Fitting a nanobody to a PTS sugar transporter subunit IIB

An aromatic ring on a protein surface needs close, greasy company, while a carboxylate needs water or a polar partner. This site on the PTS sugar transporter subunit IIB from Leptotrichiaceae presented both problems, with a phenylalanine on a helix and acidic side chains on a nearby strand and loop. Every structure and binding effect described here came from a computational prediction, and none was measured.

The target sequence: MKRIKILFVCGAGLGSSFACQMTTEDVLKKLGISNYELEHSDISSCLSLNPDVIITAENFKNQFEKFNVPDGIKIIYLKNIVSKLEIEEKIKQIKF

The starting nanobody: QVQLQESGGGLVQAGGSLRLSCAASERGFIIKAMGWFRQAPGREREFLAQISWSDGSTYYAESVKDRTTISRDNAKNTVYLEMNNLNADDTGIYFCAALAEHVSYKGPSKLYWGQGTQVTVSS

The two are predicted to dock like this:
Amino acid sequence: MKRIKILFVCGAGLGSSFACQMTTEDVLKKLGISNYELEHSDISSCLSLNPDVIITAENFKNQFEKFNVPDGIKIIYLKNIVSKLEIEEKIKQIKF
Amino acid sequence: QVQLQESGGGLVQAGGSLRLSCAASERGFIIKAMGWFRQAPGREREFLAQISWSDGSTYYAESVKDRTTISRDNAKNTVYLEMNNLNADDTGIYFCAALAEHVSYKGPSKLYWGQGTQVTVSS
Repeated sequence: MKRIKILFVCGAGLGSSFACQMTTEDVLKKLGISNYELEHSDISSCLSLNPDVIITAENFKNQFEKFNVPDGIKIIYLKNIVSKLEIEEKIKQIKF
Repeated sequence: QVQLQESGGGLVQAGGSLRLSCAASERGFIIKAMGWFRQAPGREREFLAQISWSDGSTYYAESVKDRTTISRDNAKNTVYLEMNNLNADDTGIYFCAALAEHVSYKGPSKLYWGQGTQVTVSS
């Protein structure tokens, strides 16, 4: 079974915080998704790591829109990086 | 390689305080953030607090934010956790964690864990 590469992307803030990762893992466990790997990077290197999903804070949206992100990469923008409800809602919208 | 060394655990009276420290040995790596977790017997590991190495910004779990402080000493590569007004539910193994990347390789950051230190709160 193919592992889903989930990349938390940070800039100058807390976009790839431990809390966001732990909250995301809690949601994935609740949804029965177990075949994933979690990594962190800065914005400048994120595409070269070939992730399946990028999770980042909403305040970085303008920076990401300047990239021509390939259609195969899904980007989740979070208003609250520790909200289980927001993370669950947005993960459910992604077809793994 | 990143190695984390926790200290300051032990027996604490209810209503008391704990102060933990964790020193990072990170030759060849850059620390991006450090944080604290805990695990009570029979429970999942719980996030407590984190601090960014670049700007010192902090983030706390809602359940402990009113009595918990995370701080850092960048020169010593050391993170501290202070928690006040302890009760029996605070008993558990407290883990230090660091998010780090290799200095000569621009790749993903990875999470490194300490061995943990036991904190026991007695009534």

Numbering runs sequentially along each chain, without an antibody scheme. At the start, the binder's A33, F37, F47, A97, L99 and L111 surrounded the target's F18, and CDR3 formed a backbone hydrogen bond with the target's strand at H40. Each mutant carried two replacements in the binder and was compared with the incumbent, the best design up to that point.

The first mutant changed G to L at position 35 in CDR1 and D to Y at position 55 in CDR2, and predicted affinity fell sharply. G35 had only grazed the target's F18, and D55 its A12. The mutant could not be placed reliably, so crowding by the larger side chains is only a guess.

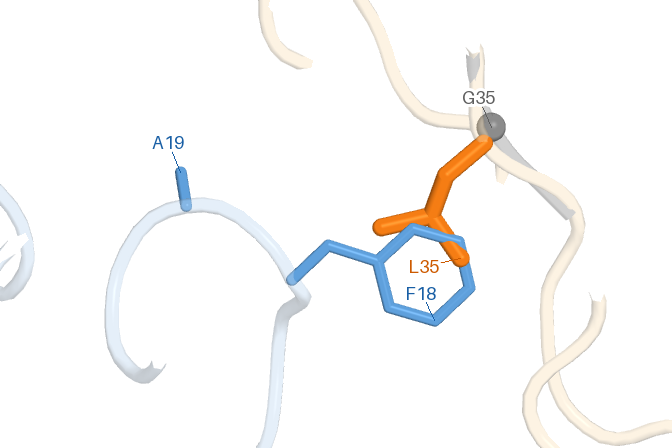
G to L at position 35 near target F18 and A19, with the mutant laid onto the earlier pose, the old side chain gray, the new one orange and the target's residues blue. Each close-up shows one of several predicted models, with close polar atoms joined by dashes; the text goes by what most predictions agree on, which may be fewer bonds.

With Q to F at position 50 and S to G at position 54, both in CDR2, the nanobody was predicted to bind more weakly. Q50 had hydrogen-bonded to the backbone of target F18, which a phenylalanine side chain cannot do, while S54 had no regular partner. Losing that bond may have mattered, but no dependable pose emerged.

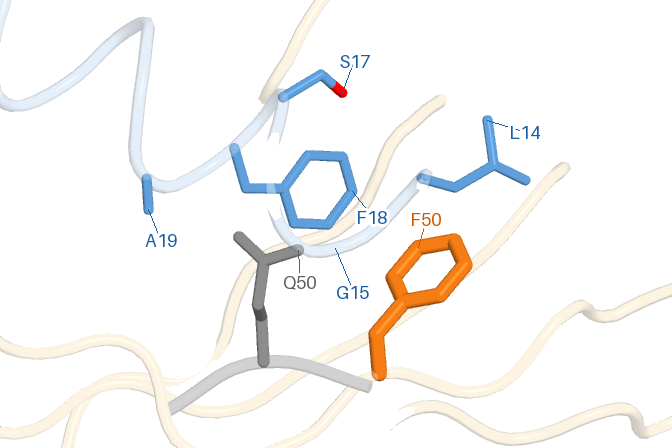
Q to F at position 50, with target L14, G15, S17, F18 and A19.

Changing S to T at position 52 in CDR2 and L to Y at position 111 in CDR3 had a negative predicted effect. S52 had made no lasting contact, whereas L111 had rested against target F18. Tyrosine may have been too bulky there, though the placement was too uncertain to tell.

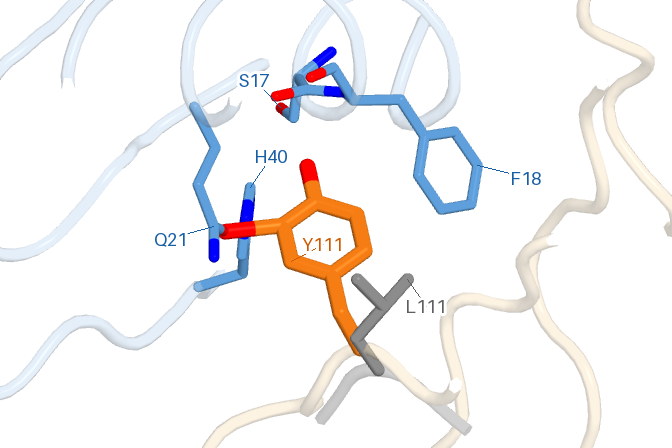
L to Y at position 111, with target S17, F18, Q21 and H40.

Y to W at position 59 in CDR2, paired with L to V at position 99 in CDR3, came out behind in the prediction. Y59 had lain against target L14 and I81, and L99 against F18 and H40. One replacement added bulk and the other shortened a hydrophobic side chain, and without a trustworthy pose neither could be singled out.

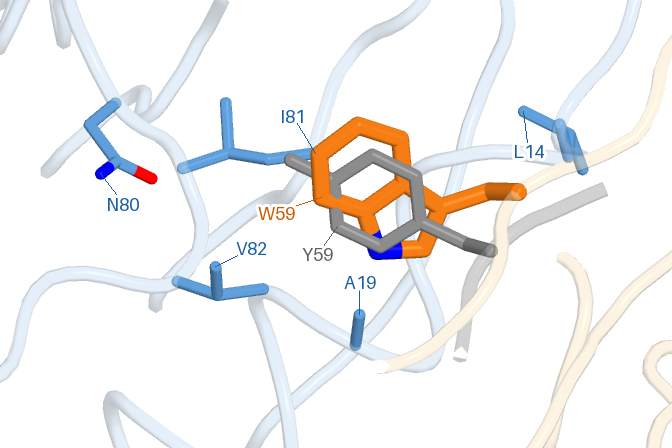
Y to W at position 59, with target L14, A19, N80, I81 and V82.

Next came Q to S at position 50 and S to R at position 109 in CDR3, and predicted affinity rose. The shorter S50 hydrogen-bonded to the backbone of target G15 instead of F18 and nestled against both. R109 kept serine's backbone bond and packing with target H40 and added a salt bridge to D42, in a target loop. Either a closer fit to the helix or the new charge pair could explain the gain. Both replacements were carried forward.

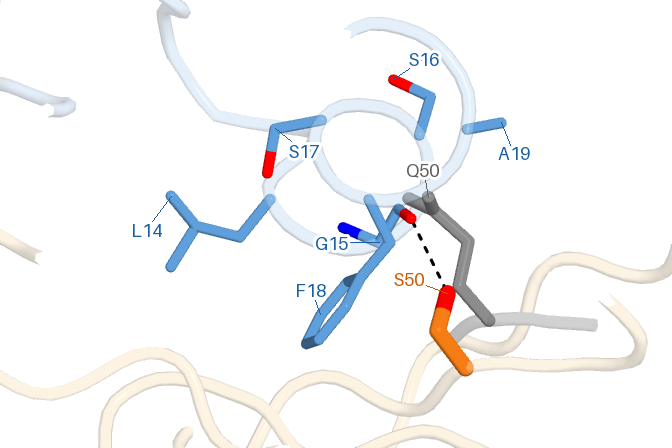
Q to S at position 50, with target L14, G15, S16, S17, F18 and A19.

G to S at position 35 and L to I at position 111 were together predicted to strengthen binding. Serine settled against target F18, which glycine had hardly reached. Isoleucine retained leucine's contacts with target F18 and Q21 and also met H40. These modest changes of shape plausibly tightened the pocket around the ring, and the mutant became the incumbent.

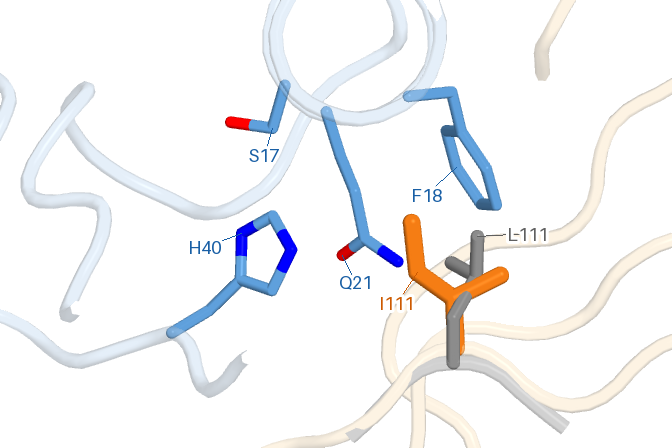
L to I at position 111, with target S17, F18, Q21 and H40.

A mutant with M to E at position 34 in CDR1 and A to I at position 97 in CDR3 was predicted to bind far more weakly. Position 34 still only brushed target F18, and position 97 still pressed on it. The binder's F47 lost the ring, although its R45 gained salt bridges to target E25 and D26. Isoleucine may have crowded the pocket, or glutamate may have disturbed a position that usually faces the nanobody's core.

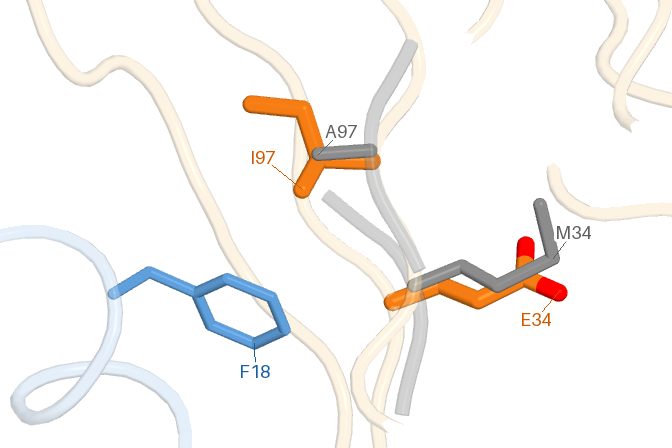
A to I at position 97 and M to E at position 34, with target F18.

P to V at position 108 in CDR3 and I to M at position 111 left predicted affinity about the same. Valine added contact with target E39 to proline's contact with L49, while methionine held target F18 and Q21 but gave up H40. The effects may have cancelled, or both may have been small. The incumbent stayed.

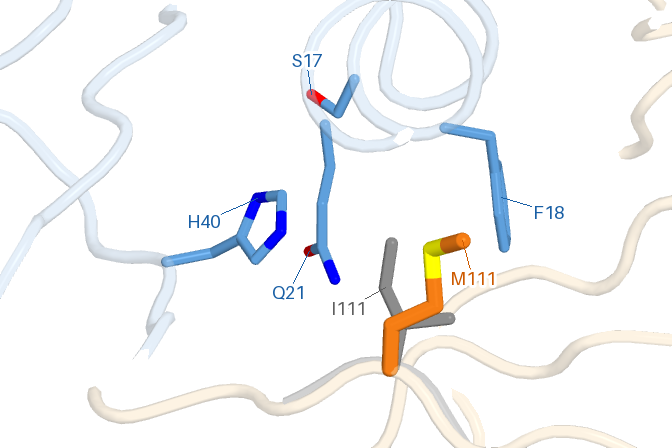
I to M at position 111, with target S17, F18, Q21 and H40.

When K to S at position 110 in CDR3 accompanied I to M at position 111, the predicted effect was negative. K110 had formed a salt bridge with target E37 and leaned on E39, but serine only skimmed E39. Methionine again missed H40. Since it had been tolerated in the previous mutant, losing a positive charge beside this acidic strand was the likelier cause.

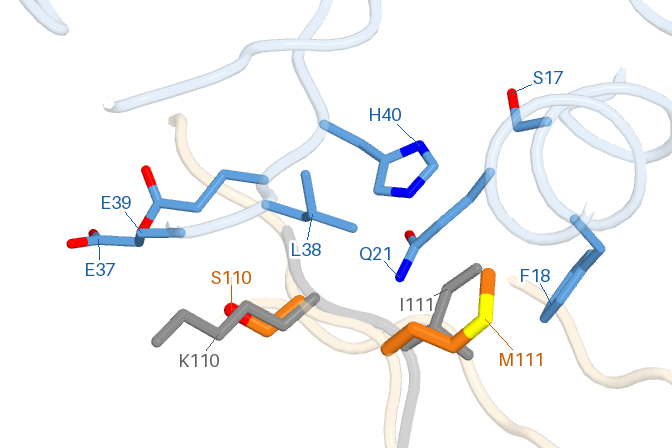
I to M at position 111 and K to S at position 110, with target S17, F18, Q21, E37, L38, E39 and H40.

A to V at position 98 in CDR3, with I to E at position 111, fell far behind in the prediction. A98 had been marginal to target F18, whereas I111 had touched F18, Q21 and H40. No reliable pose remained. A carboxylate beside a hydrophobic ring would be expected to be costly, though valine may have contributed.

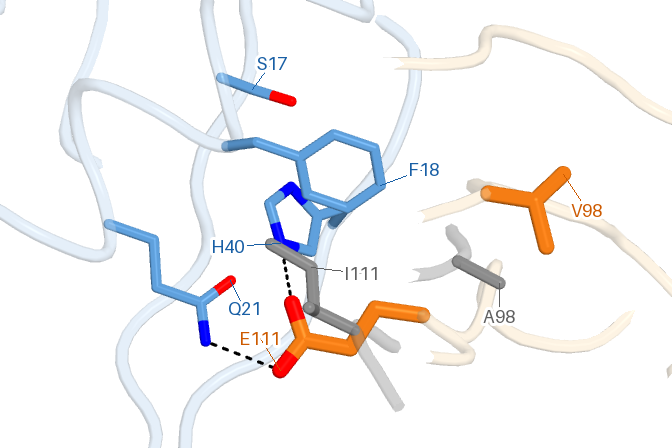
I to E at position 111 and A to V at position 98, with target S17, F18, Q21 and H40.

With D to T at position 55 and P to R at position 108, the nanobody was predicted to bind more tightly. Neither residue at position 55 had a consistent target partner. Arginine kept proline's contact with target L49, lay along E39 and formed a salt bridge with it, and the binder's framework W113 gained contact with target M22. The contacts pointed to arginine, although removing aspartate's negative charge may also have helped. This pair joined the incumbent.

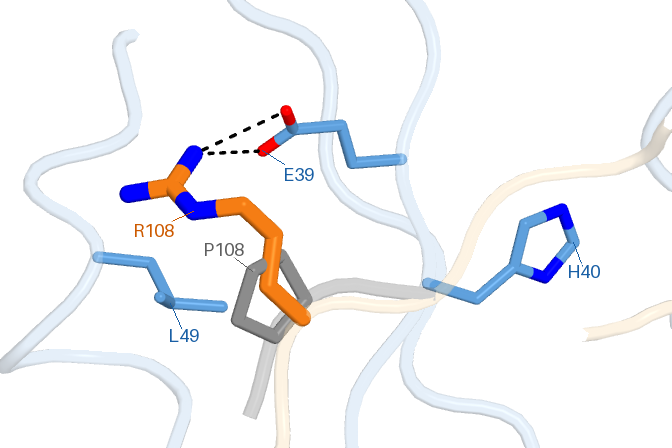
P to R at position 108, with target E39, H40 and L49.

Replacing S with D at position 50 and Y with W at position 59 was predicted to weaken binding greatly. S50 had hydrogen-bonded to the backbone of target G15, and Y59 had by then settled against G15 and S16. The mutant's placement was uncertain. Aspartate may have been hard to bury beside target F18, but tryptophan had also appeared in an earlier losing pair.

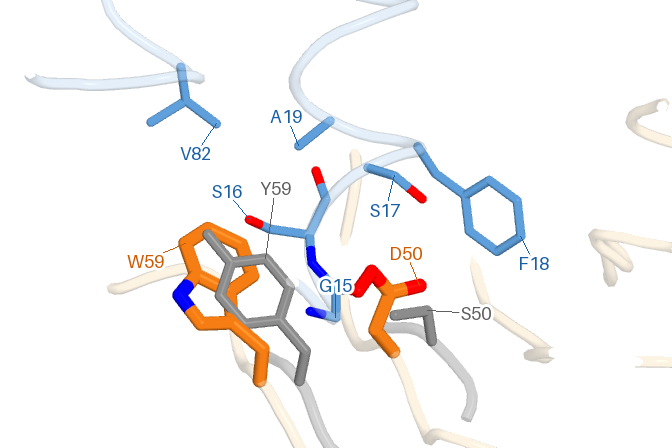
S to D at position 50 and Y to W at position 59, with target G15, S16, S17, F18, A19 and V82.

S to G at position 35 and S to Q at position 50 restored two starting residues, and predicted affinity fell. Glutamine hydrogen-bonded to the backbone of target G15, S17 and F18, but glycine nearly lost touch with F18. The binder's E44, Y59 and W113 also lost their links to target K84, G15 and M22, respectively. Extra hydrogen bonds apparently did not make up for looser packing.

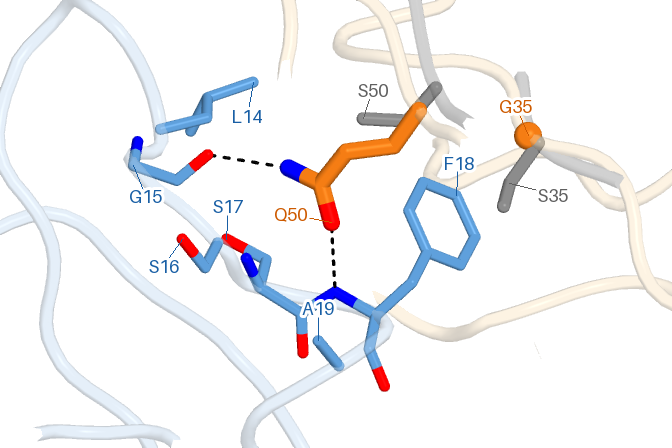
S to Q at position 50 and S to G at position 35, with target L14, G15, S16, S17, F18 and A19.

R to K at position 108 and I to A at position 111 had a strongly negative predicted effect. Lysine preserved the salt bridge with target E39 but lost L49. Alanine touched target F18 without reaching Q21 or H40, and the binder's A33, F47 and S50 stopped packing against F18. The pocket seemed to have loosened even with the charge pair intact.

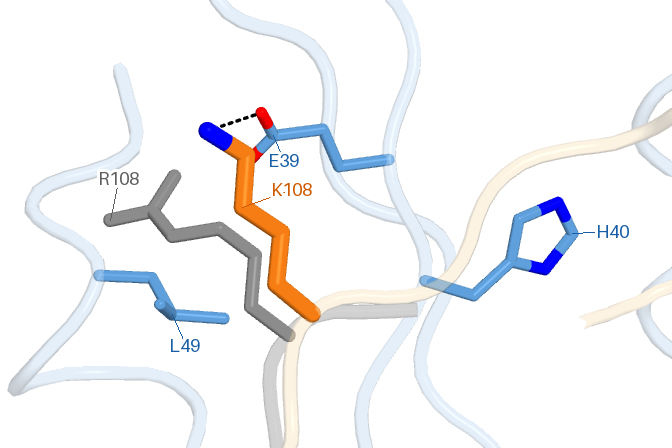
R to K at position 108, with target E39, H40 and L49.

Combining S to G at position 35 with I to A at position 111 also lowered predicted affinity steeply. Both smaller residues made only glancing contact with target F18, and position 111 lost H40. The binder's K32 gained contact with target L14, but that evidently could not offset trimming the pocket in two places.

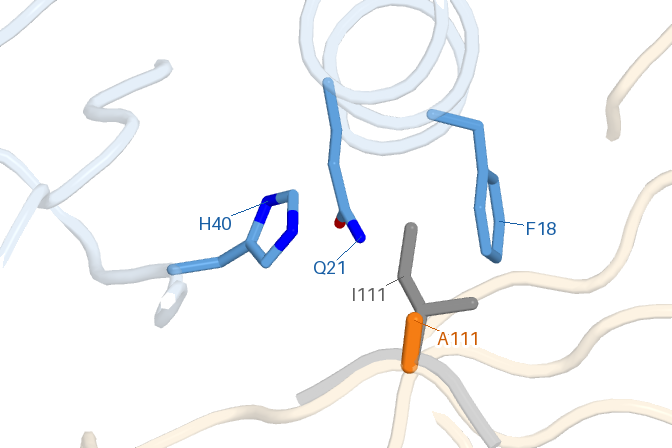
I to A at position 111, with target F18, Q21 and H40.

K to W at position 32 in CDR1 and S to I at position 35 came out far behind in the prediction. Tryptophan, like lysine, scarcely met target L14. Isoleucine pressed on target F18 as serine had, but the binder's A97 lost the ring, suggesting that the extra bulk displaced it. New contacts from the binder's R45 to target D26 and from its F47 to target G15 did not rescue the pair.

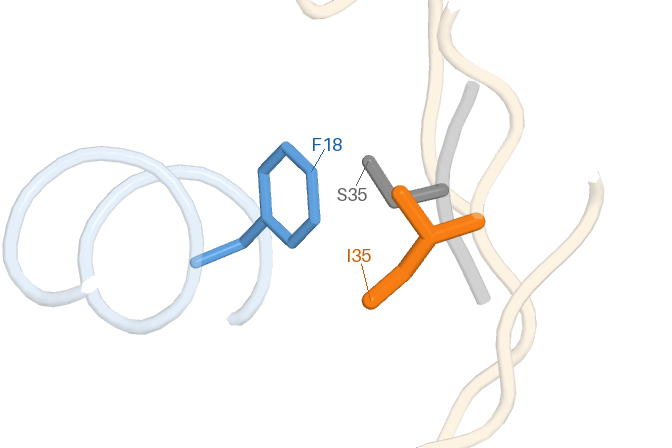
S to I at position 35, with target F18.

For Y to F at position 59 and A to D at position 98, the prediction was much weaker binding. Phenylalanine kept target S16 but lost G15. Aspartate lost alanine's faint contact with target F18, and the binder's R109 no longer bridged to target D42. The new charge may have unsettled CDR3, though these contacts did not clearly explain so large a drop.

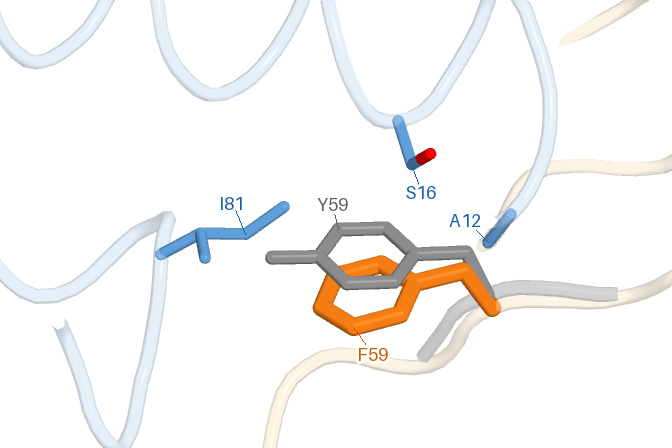
Y to F at position 59, with target A12, S16 and I81 and the old binder laid onto the new pose.

S to I at position 35 and I to S at position 111 were predicted to weaken binding. Both positions still touched target F18, and S111 hydrogen-bonded to Q21 but lost H40. The binder's A33 and S50 came away from F18, and S50 lost its bond to target G15, while the binder's R45 and F47 made new contacts around target M22. The nanobody appeared to have shifted into a poorer fit.

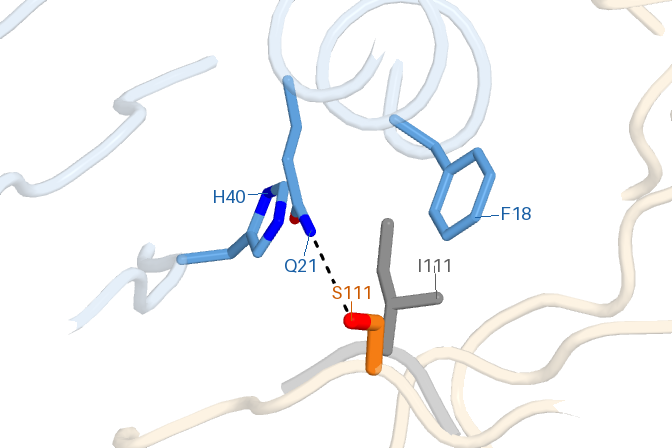
I to S at position 111, with target F18, Q21 and H40.

With S to G at position 35 and R to V at position 108, predicted affinity fell. Glycine again left target F18 with little support. Valine kept contact with target E39 and L49 but could not form a salt bridge, and the binder's F47 took over from W113 against target M22. Either the gap or the missing charge could have been responsible.

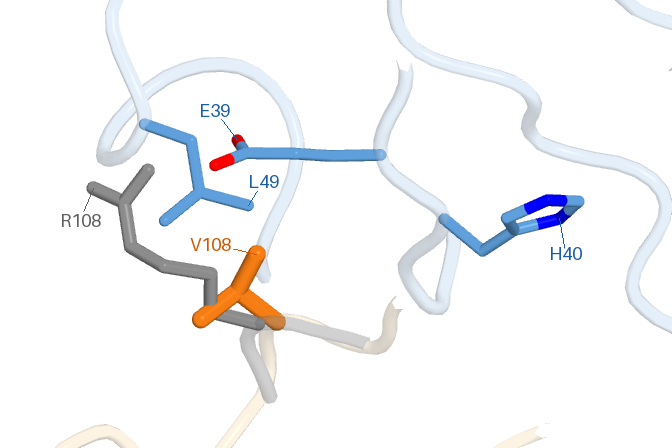
R to V at position 108, with target E39, H40 and L49.

The best design overall was therefore the incumbent carrying S35, S50, T55, R108, R109 and I111. It was predicted to bind far more tightly than the starting nanobody, with a confidently modelled interface.

Its sequence: QVQLQESGGGLVQAGGSLRLSCAASERGFIIKAMSWFRQAPGREREFLASISWSTGSTYYAESVKDRTTISRDNAKNTVYLEMNNLNADDTGIYFCAALAEHVSYKGRRKIYWGQGTQVTVSS

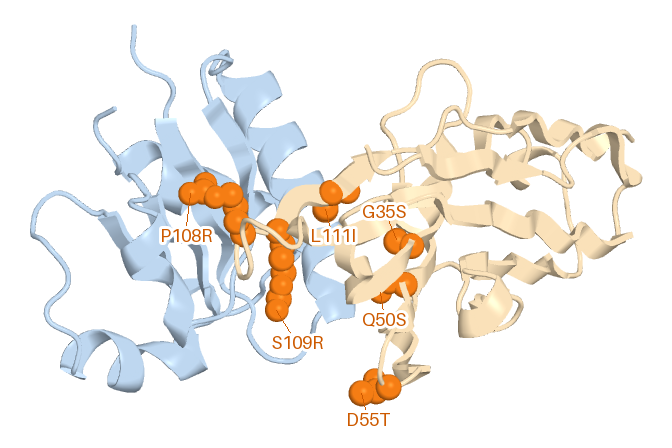
The whole final complex, with the target pale blue, the binder pale orange and the side chains that differ from the start shown as orange spheres.

Above all, the predictions favored a snug pocket for target F18, lined by the binder's A33, S35, F37, F47, S50, A97, L99 and I111. Serine suited position 35, where it touched the ring without much bulk, and position 50, where it bonded to the backbone of target G15. Position 111 suited a medium-sized hydrophobic side chain, with isoleucine also reaching target Q21 and H40. Around the pocket, the binder's Y59 covered target G15 and S16, and its F37, R45 and W113 covered target M22.

Along the target's acidic strand and loop, the predictions favored a positively charged CDR3: R108 paired with target E39, K110 lay beside it, and R109 paired with D42 while its backbone bonded to H40. They disfavored mutants that enlarged positions 35 or 97 to leucine or isoleucine, shrank position 111, replaced Y59 or put acidic residues around the pocket. Because replacements always came in pairs, these preferences are inferences, but added hydrogen bonds and salt bridges repeatedly failed to compensate in the predictions when the fit around target F18 loosened.